Designing a minibinder against a DUF5615 domain-containing protein

The target is a DUF5615 domain-containing protein from Acidimicrobiia, possibly one domain of a longer chain.

Target sequence: MKLLLDEMHSPTVARVLQESGHDVHAVSSDPLLRGMADADLLLFAAETHRAIVTENVRDFAKLISRRATLDAPHPNVIFTGRNRFNRRTAAYPANLIAALDHFLRQPPVEGHSWVWWLQAPS

The starting design is a helical minibinder of 69 residues: QSRRERAAREFAAGFRKSINSPDALVEFLADLFPDLDDPEFWGDIRARLEPLDPDKRAEFVFELIQRSQ

Backbone model:
Amino acid sequence: MKLLLDEMHSPTVARVLQESGHDVHAVSSDPLLRGMADADLLLFAAETHRAIVTENVRDFAKLISRRATLDAPHPNVIFTGRNRFNRRTAAYPANLIAALDHFLRQPPVEGHSWVWWLQAPS
Amino acid sequence: QSRRERAAREFAAGFRKSINSPDALVEFLADLFPDLDDPEFWGDIRARLEPLDPDKRAEFVFELIQRSQ
């Protein structure tokens, strides 16, 4: 499974996951993607077969809900709770890296157009 | 209405597997409405969600997202 890491998340997350053998692309590390509108980022993720990892529940839930109402596909989305993966705490980004590594090694969902609320690392 | 119910169910596929407690669902909804700081509202939502099974919780969330647009 390939990931697209939203700009808000530390580029360290992508780097460590890549070192572990995962295919993770970081928006923050790509000048062609930085500042891209959420709707266009969704299209890029779909075209590149990547699940979006984002903490922006409001904007992405709105976009994918609109597509679901129209029976239109959307890329797979992994939401990272702002309290659970709080970027201002010492646990971050190690907690997110651990949670994504576990998810990628044992994916709990298959197919397309799913939404997942990322679980804390055990 | 049948179309709306199907859309809600499809939205819920991975969602219900990853959000299977009232506390987790309230955390998701708080991120969905980040500017809403109303403890009475969140208490009411938690109370409404607690008796629902996972499929009904997912339908509730889908409807809430639709109404917020």
């Amino acid at each position: 499974m390939k990931l697209l890491l939203d700009e808000m998340h530390s580029p360290t997350v992508a780097r460590v996951l890549q070192e572990s053998g995962h295919d993770v692309h970081a928006v923050s590390s790509d000048p062609l993607l930085r500042g891209m509108a959420d709707a266009d980022l969704l299209l890029f993720a779909a075209e590149t077969h990547r699940a979006i990892v984002t903490e922006n529940v409001r904007d992405f839930a709105k976009l994918i809900s609109r597509r679901a109402t129209l029976d239109a596909p959307h890329p797979n989305v992994i939401f990272t709770g702002r309290n659970r993966f709080n970027r201002r705490t010492a646990a971050y980004p190690a907690n997110l890296i651990a949670a994504l590594d576990h998810f990628l090694r044992q994916p709990p969902v298959e197919g397309h157009s799913w939404v997942w609320w990322l679980q804390a690392p055990s | 209405q049948s179309r709306r119910e199907r859309a809600a169910r499809e939205f819920a596929a991975g969602f219900r597997k990853s959000i299977n407690s009232p506390d987790a669902l309230v955390e998701f909804l708080a991120d969905l409405f980040p500017d809403l700081d109303d403890p009475e509202f969140w208490g009411d939502i938690r109370a409404r969600l607690e008796p629902l099974d996972p499929d009904k919780r997912a339908e509730f969330v889908f409807e809430l997202i639709q109404r917020s647009q």

The site on the target includes a helical stretch from V57 to T69, strand residues F79 and W114 to W117, and loops carrying D71, G81 to R84 and Q119. Every structure and binding outcome here is computed, not measured. All mutations are in the binder, and each candidate is made from and compared with the running best, initially the starting design.

1. Problem: How does a candidate with R3T, S18Q, I19T and P34M compare with the start? Solution: It is far less likely to bind, by the model, and is dropped. No reliable pose emerges. In the start, loop residues S18 and I19 both lie against target W117, and S18 hydrogen bonds to its backbone. Disturbing this loop is a plausible cause, though R3T and P34M, at the interface's fringe, cannot be excluded.

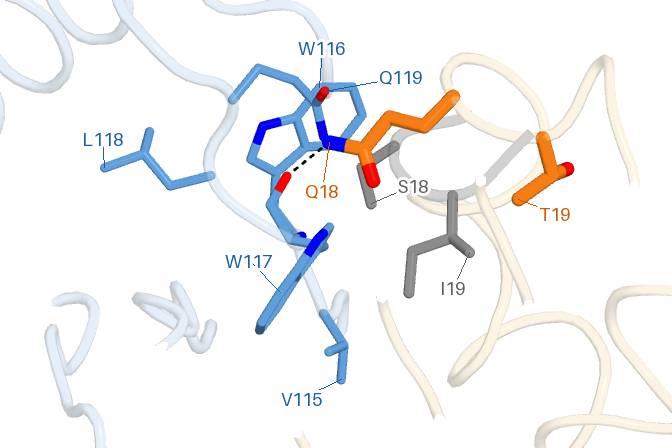
S18Q and I19T near target W116, W117 and Q119, with old side chains gray, new ones orange and target residues blue. Each close-up shows one of several predicted models, with close polar atoms joined by dashes; only those that persist from model to model count as bonds in the text.

2. Problem: What follows from F11L, D31N, F62M and Q66S? Solution: The candidate is predicted to bind worse, so the start remains. L11 adds target S65 and V115 to its contact with I64, and N31 keeps the hydrogen bond to the target R82 backbone. In helix 4, however, M62 makes no lasting contact, and the shorter S66 loses the hydrogen bond to target S65. These losses may outweigh the gains.

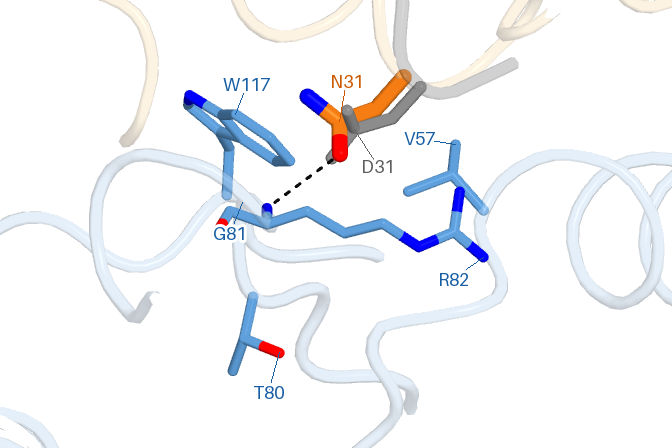
D31N beside target V57, R82 and W117.

3. Problem: What does E10R do in helix 1? Solution: It is predicted to bind more tightly and becomes the running best. E10 puts a negative charge close to target D71, whereas R10 forms a salt bridge with it. This is the only mutation, so turning repulsion into attraction is the likely explanation.

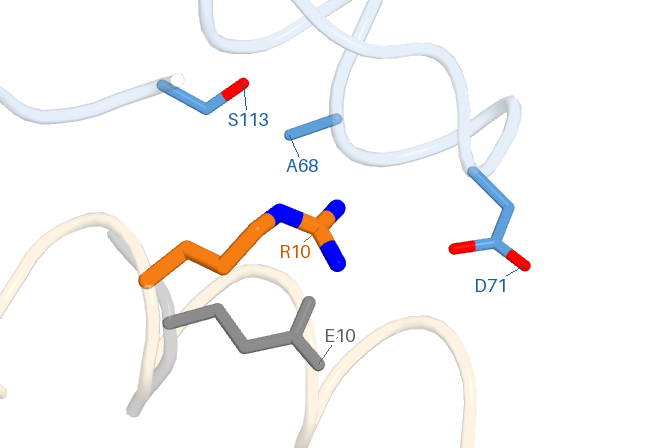
E10R beside target A68 and D71.

4. Problem: How do K17P, A24Q, D31E and F33L fare together? Solution: They are expected to help, and all are carried forward. In helix 2, the longer E31 keeps aspartate's contacts with target V57 and R82 and also reaches G81 and W117, while Q24 hydrogen bonds to target Q119. P17 only grazes target W116, where K17 packed, and position 33 stays off the interface. Elsewhere, binder G14 gains a backbone hydrogen bond with target V115, and binder Q69 loses its bond to the target K62 backbone. No single mutation can take the credit.

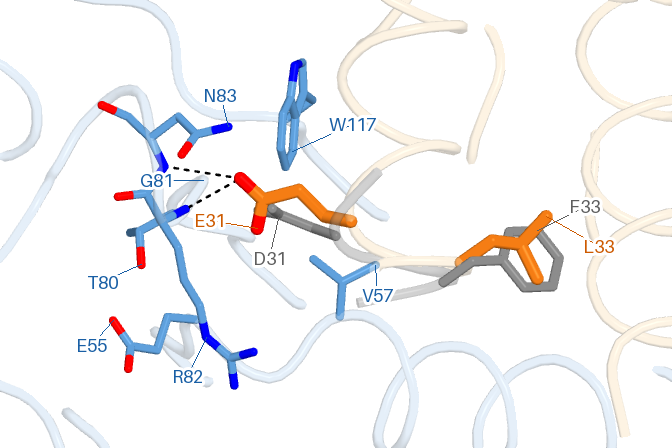
D31E and F33L, with target V57, G81, R82 and W117.

5. Problem: What is the effect of G14A in helix 1? Solution: Predicted binding is much weaker, and glycine stays. A14 retains the backbone hydrogen bond with target V115, so the contacts do not explain the drop. Perhaps even a methyl group is awkward where the two backbones come so close.

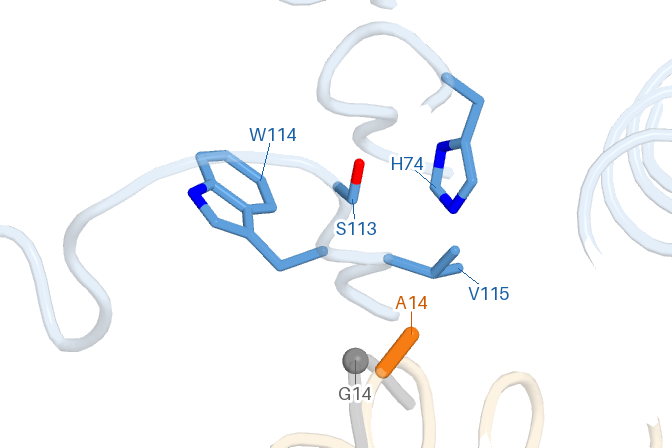
G14A beside target S113, W114 and V115.

6. Problem: How does Q66K in helix 4 compare? Solution: The mutation is expected to hurt and is not kept. Q66 hydrogen bonds to target S65, while lysine merely brushes S65 and T69. A neutral amide, able to donate or accept a hydrogen bond, seems the better partner for this serine.

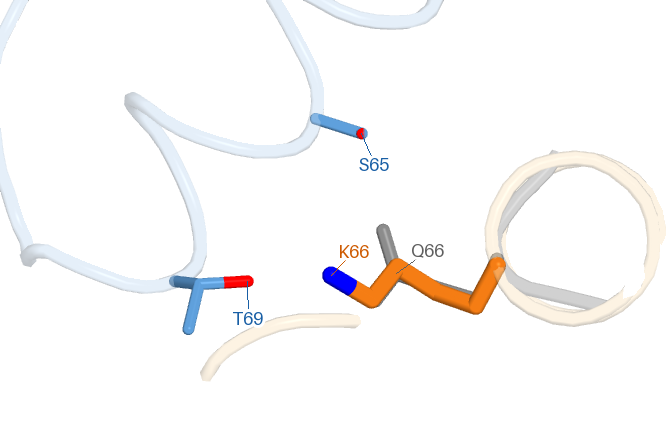
Q66K beside target S65 and T69.

7. Problem: What happens with R10N, I19P, F28N and E31N? Solution: The model makes this candidate far less likely to bind and cannot place it with confidence, so it is discarded. Asparagine at 10 cannot form the salt bridge with target D71. At 28 it replaces a ring that lies on target V57, F79 and W117, and positions 19 and 31 also touch that tryptophan. Any of these changes could be responsible.

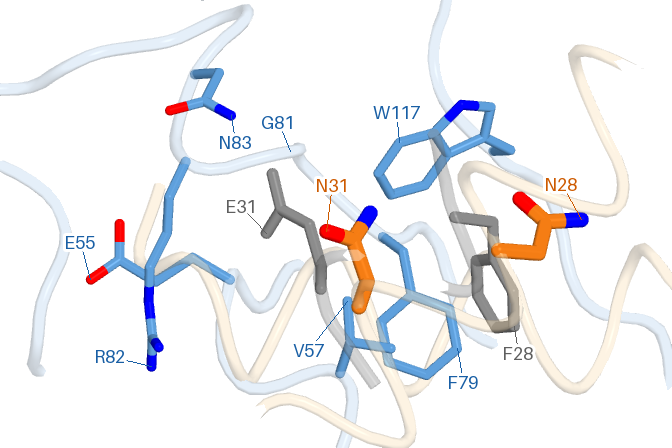
E31N and F28N near target V57, F79, R82 and W117, with the candidate laid onto the earlier design's pose.

8. Problem: Where do F11H, P17I, S18I and F28W lead? Solution: Binding is predicted to be far worse, with no dependable pose, and the running best stands. Histidine is more polar than the F11 ring that rests on target I64. Isoleucine is bulkier than S18 against target W116, and tryptophan enlarges the ring at 28. Poor fit is plausible, but the effects cannot be separated.

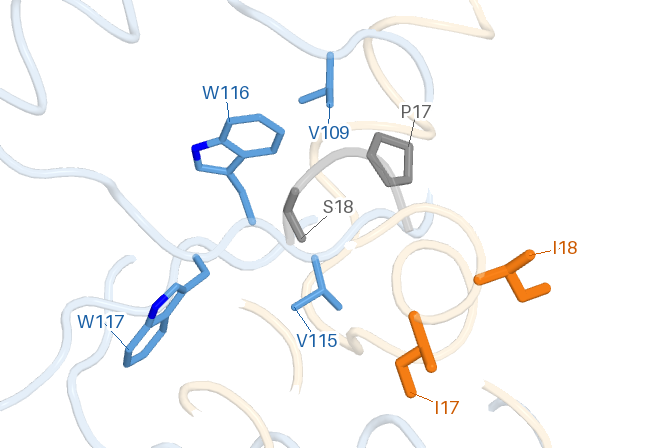
S18I and P17I near target V109, W116 and W117, with the candidate laid onto the earlier design's pose.

9. Problem: What comes of R10Q, Q24N, F28A and E31L? Solution: The set is expected to hurt greatly and is rejected. The pose is again uncertain. Q10 has no charge to offer target D71, N24 shortens the side chain that reaches target Q119, and L31 has no polar tip for the target R82 backbone. A28 would probably leave the hydrophobic patch around target F79 uncovered.

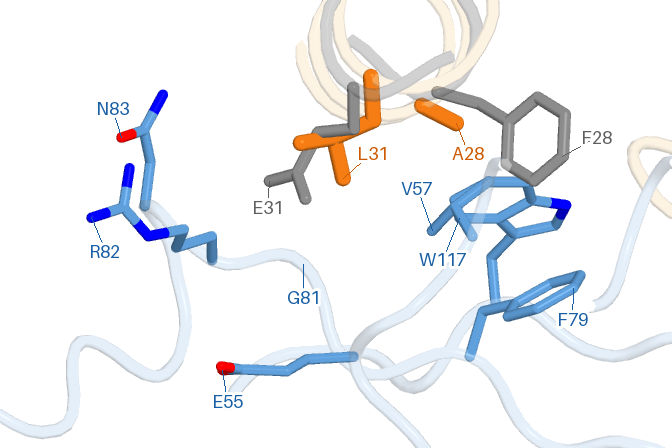
E31L and F28A with target V57, F79, R82 and W117.

10. Problem: How does the binder respond to F15Y, S18G, E27K and L32Q? Solution: It is predicted to bind far more weakly, and the mutations are dropped. The binder adopts a different pose. Y15 sits on target P73 and S113 instead of V115, G18 no longer packs against target W116, and Q32 leaves target V57. K27 loses glutamate's salt bridge with target R84, as expected of a charge reversal, though the shift may have several causes.

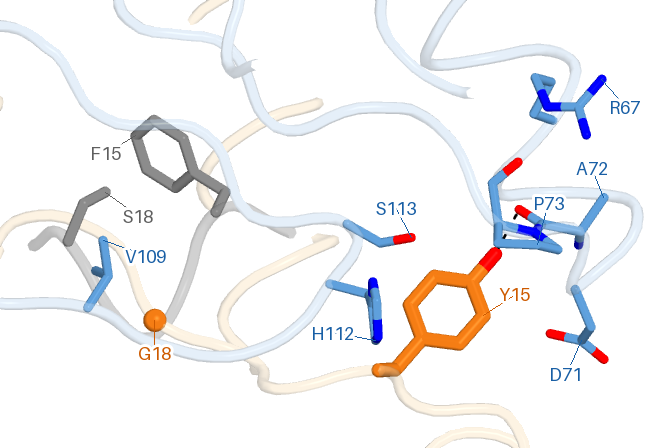
F15Y and S18G near target P73, V109 and S113, with the old binder laid onto the new pose.

11. Problem: What do E27D, F28I, L32Q and F62R do? Solution: By the model, binding becomes far less likely, and no convincing pose appears, so nothing is kept. D27 has less reach toward target R84, and R62 puts a charge where a ring lay on target S65. I28 lacks the flat aromatic face and Q32 is polar, so both may suit the surface around target V57 poorly.

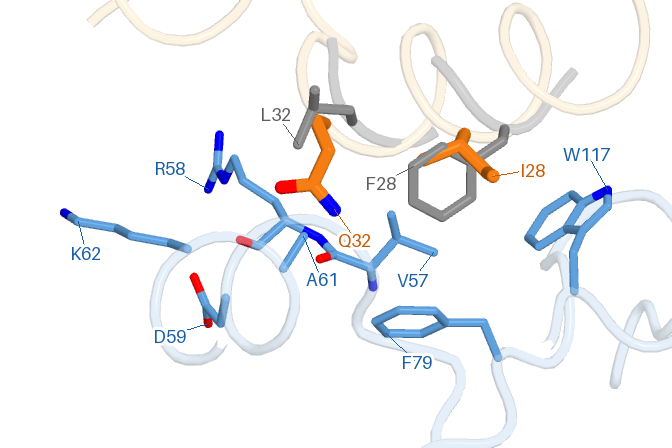
F28I and L32Q near target V57, F79 and W117, with the candidate laid onto the earlier design's pose.

12. Problem: What is the result of R6Q, I19L, V26M and L32A? Solution: This candidate is predicted to bind better and takes over as the running best. L19 preserves the packing on target W117, and positions 6 and 26 have no persistent target contact. A32 only skims target V57, R58 and A61, where leucine packed on V57. The contacts offer no clear reason for the gain, but a large side chain at 32 appears unnecessary.

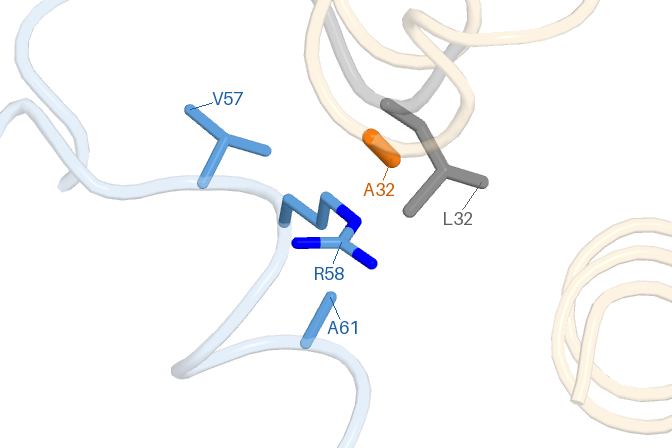
L32A beside target V57, R58 and A61.

13. Problem: How do R3P, G14A, L36I and Q66K fare on this background? Solution: Together they are expected to hurt and are set aside. Positions 3 and 36 stay off the target. A14 keeps its backbone bond to target V115, while K66 again loses the bond to target S65. Binder R10 gains packing on target A68, and binder F15 on target I64 and F79. That may be why the drop is smaller than for G14A alone, though the background also differs.

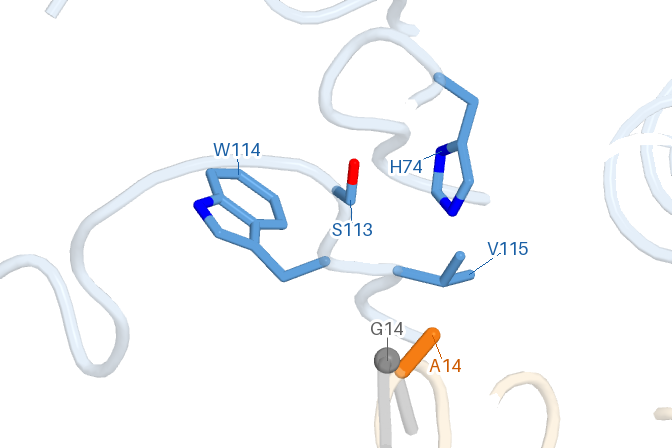
G14A with target H74, W114 and V115.

14. Problem: What follows from R10E, P34A, Q66Y and Q69M? Solution: The model predicts weaker binding, leaving the running best unchanged. E10 brings back the repulsion with target D71, A34 loses proline's contact with target R58, and Y66 trades the hydrogen bond to target S65 for packing on T69. M69 spreads over target K62, S65 and R66, but this apparently does not compensate. The reversal at 10 is a likely contributor, given candidate 3.

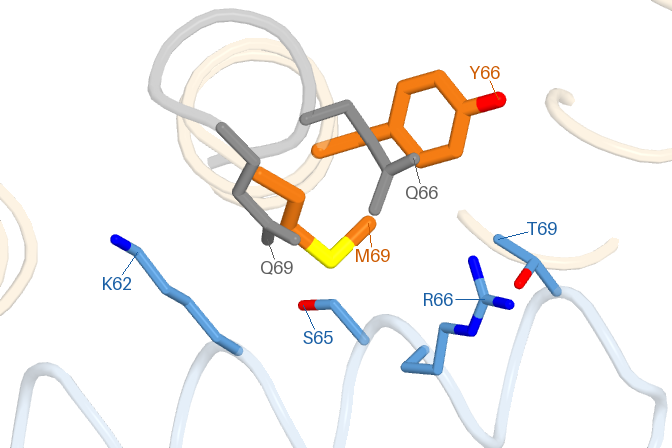
Q69M and Q66Y beside target K62, S65, R66 and T69.

15. Problem: How do Q1M, R9Q, F15I and D53T compare? Solution: The candidate is more likely to bind, by the model, and becomes the running best. Of the mutated positions, only 15 holds a steady contact, with isoleucine packing on target V115 as phenylalanine did. In the next loop, binder P17 now packs on target W116 and binder S18 hydrogen bonds to the target V115 backbone, although binder Q24 loses its bond to target Q119. The smaller I15 may let the loop settle, but it is not tested alone.

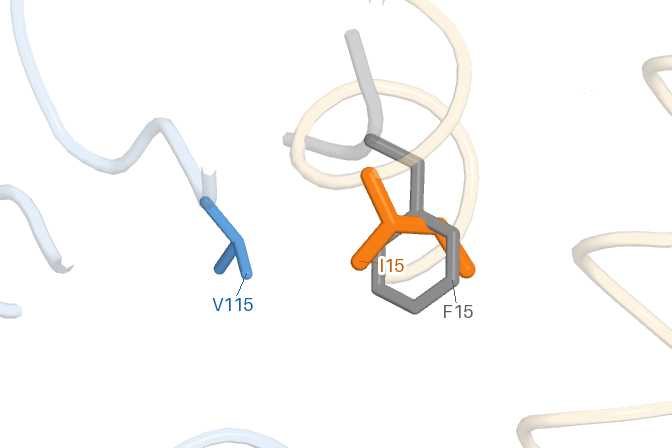
F15I beside target V115.

16. Problem: What does F28W do by itself in helix 2? Solution: It is predicted to bind much worse, so phenylalanine stays. W28 still touches target F79 and W117 but exchanges V57 for A61. Meanwhile binder S18 loses its packing on target W116 and W117, and binder L19 loses W117 too. The larger ring seems to push this loop away from the target.

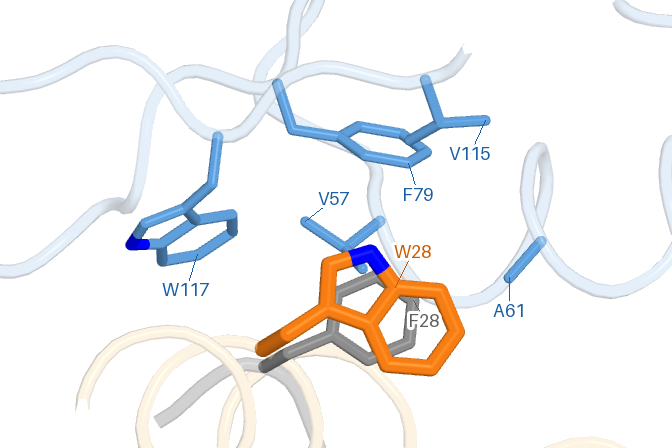
F28W among target V57, A61, F79 and W117.

17. Problem: What is the effect of F62E in helix 4? Solution: The candidate is far less likely to bind, by the model, and is not kept. E62 still packs on target S65 and adds a hydrogen bond to it, and binder Q24 regains its bond to target Q119. The contacts therefore do not account for the result. The phenyl ring may support the binder's own fold, or a charge may be costly to bury here.

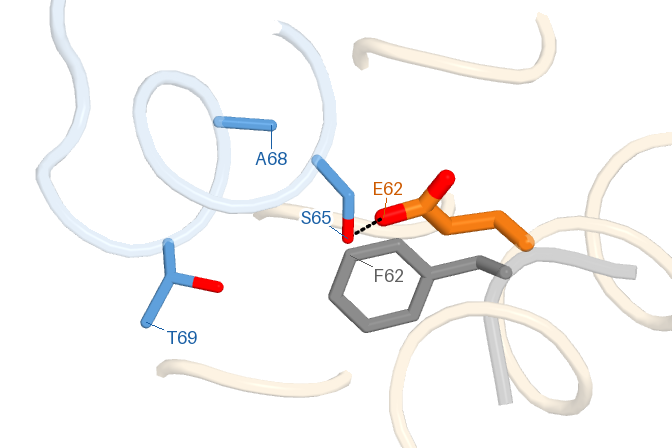
F62E beside target S65, A68 and T69.

18. Problem: What happens with A7V, F28W, A32D and F62Y? Solution: Far weaker binding is predicted, with no trustworthy pose, and the running best holds. F28W is already costly alone. D32 also places a charge near hydrophobic target V57 and A61, while V7 and Y62 add bulk near target A68 and S65, respectively. Their separate effects are unknown.

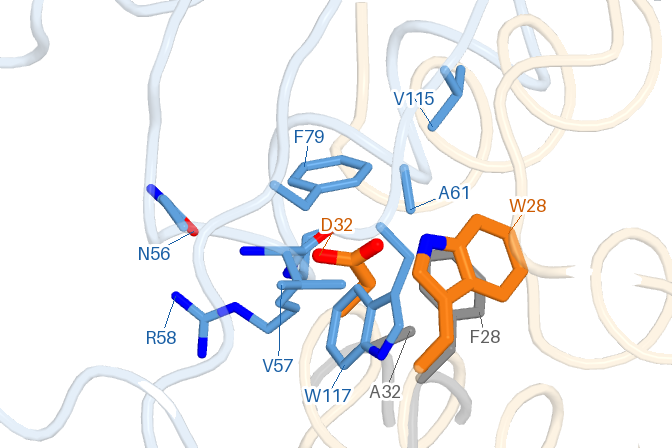
F28W and A32D near target V57, A61, F79 and W117, with the candidate laid onto the earlier design's pose.

The overall best is candidate 15, which carries the mutations of candidates 3, 4, 12 and 15. It is predicted to bind far better than the start, with a confidently modelled interface.

Final sequence: MSRREQAAQRFAAGIRPSLNSPDQLMEFLAEALPDLDDPEFWGDIRARLEPLTPDKRAEFVFELIQRSQ

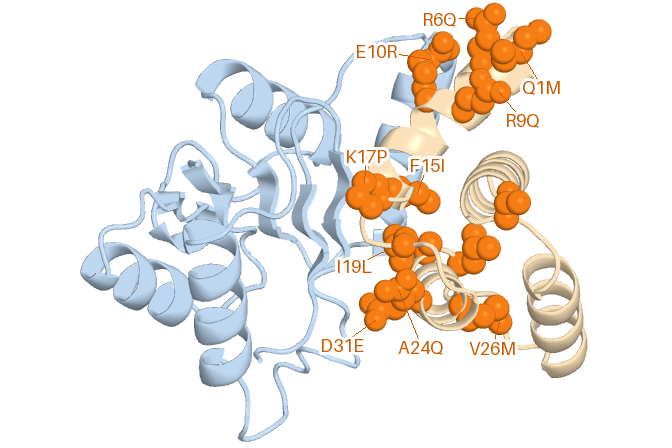
The whole final complex, with the target pale blue, the binder pale orange and side chains that differ from the start as orange spheres.

The predictions favor a binder built around the target's hydrophobic patch of V57, F79 and W117. Binder F28 covers it, and every candidate replacing that residue fares far worse, although only tryptophan is tested alone. Binder P17, S18 and L19 lie along target W116 and W117, with the small serine bonding to the strand's backbone. In helix 1, the predictions favor glycine at 14 against the target V115 backbone, with hydrophobic F11 on target I64 and I15 on V115.

Around this core they favor complementary polar groups: binder R10 for target D71, E27 for target R84, E31 for the backbone of target R82 and N83, and Q66 for target S65, with F62 packed alongside. Of these, the choices at 10, 62 and 66 are backed by single mutations.

The model's clearest warnings are against a negative charge at 10 or 62, alanine at 14, tryptophan at 28 and lysine at 66. Polar residues at 32 and bulky ones at 18 also look unfavorable, though only in combinations. An added hydrogen bond does not by itself ensure better predicted binding.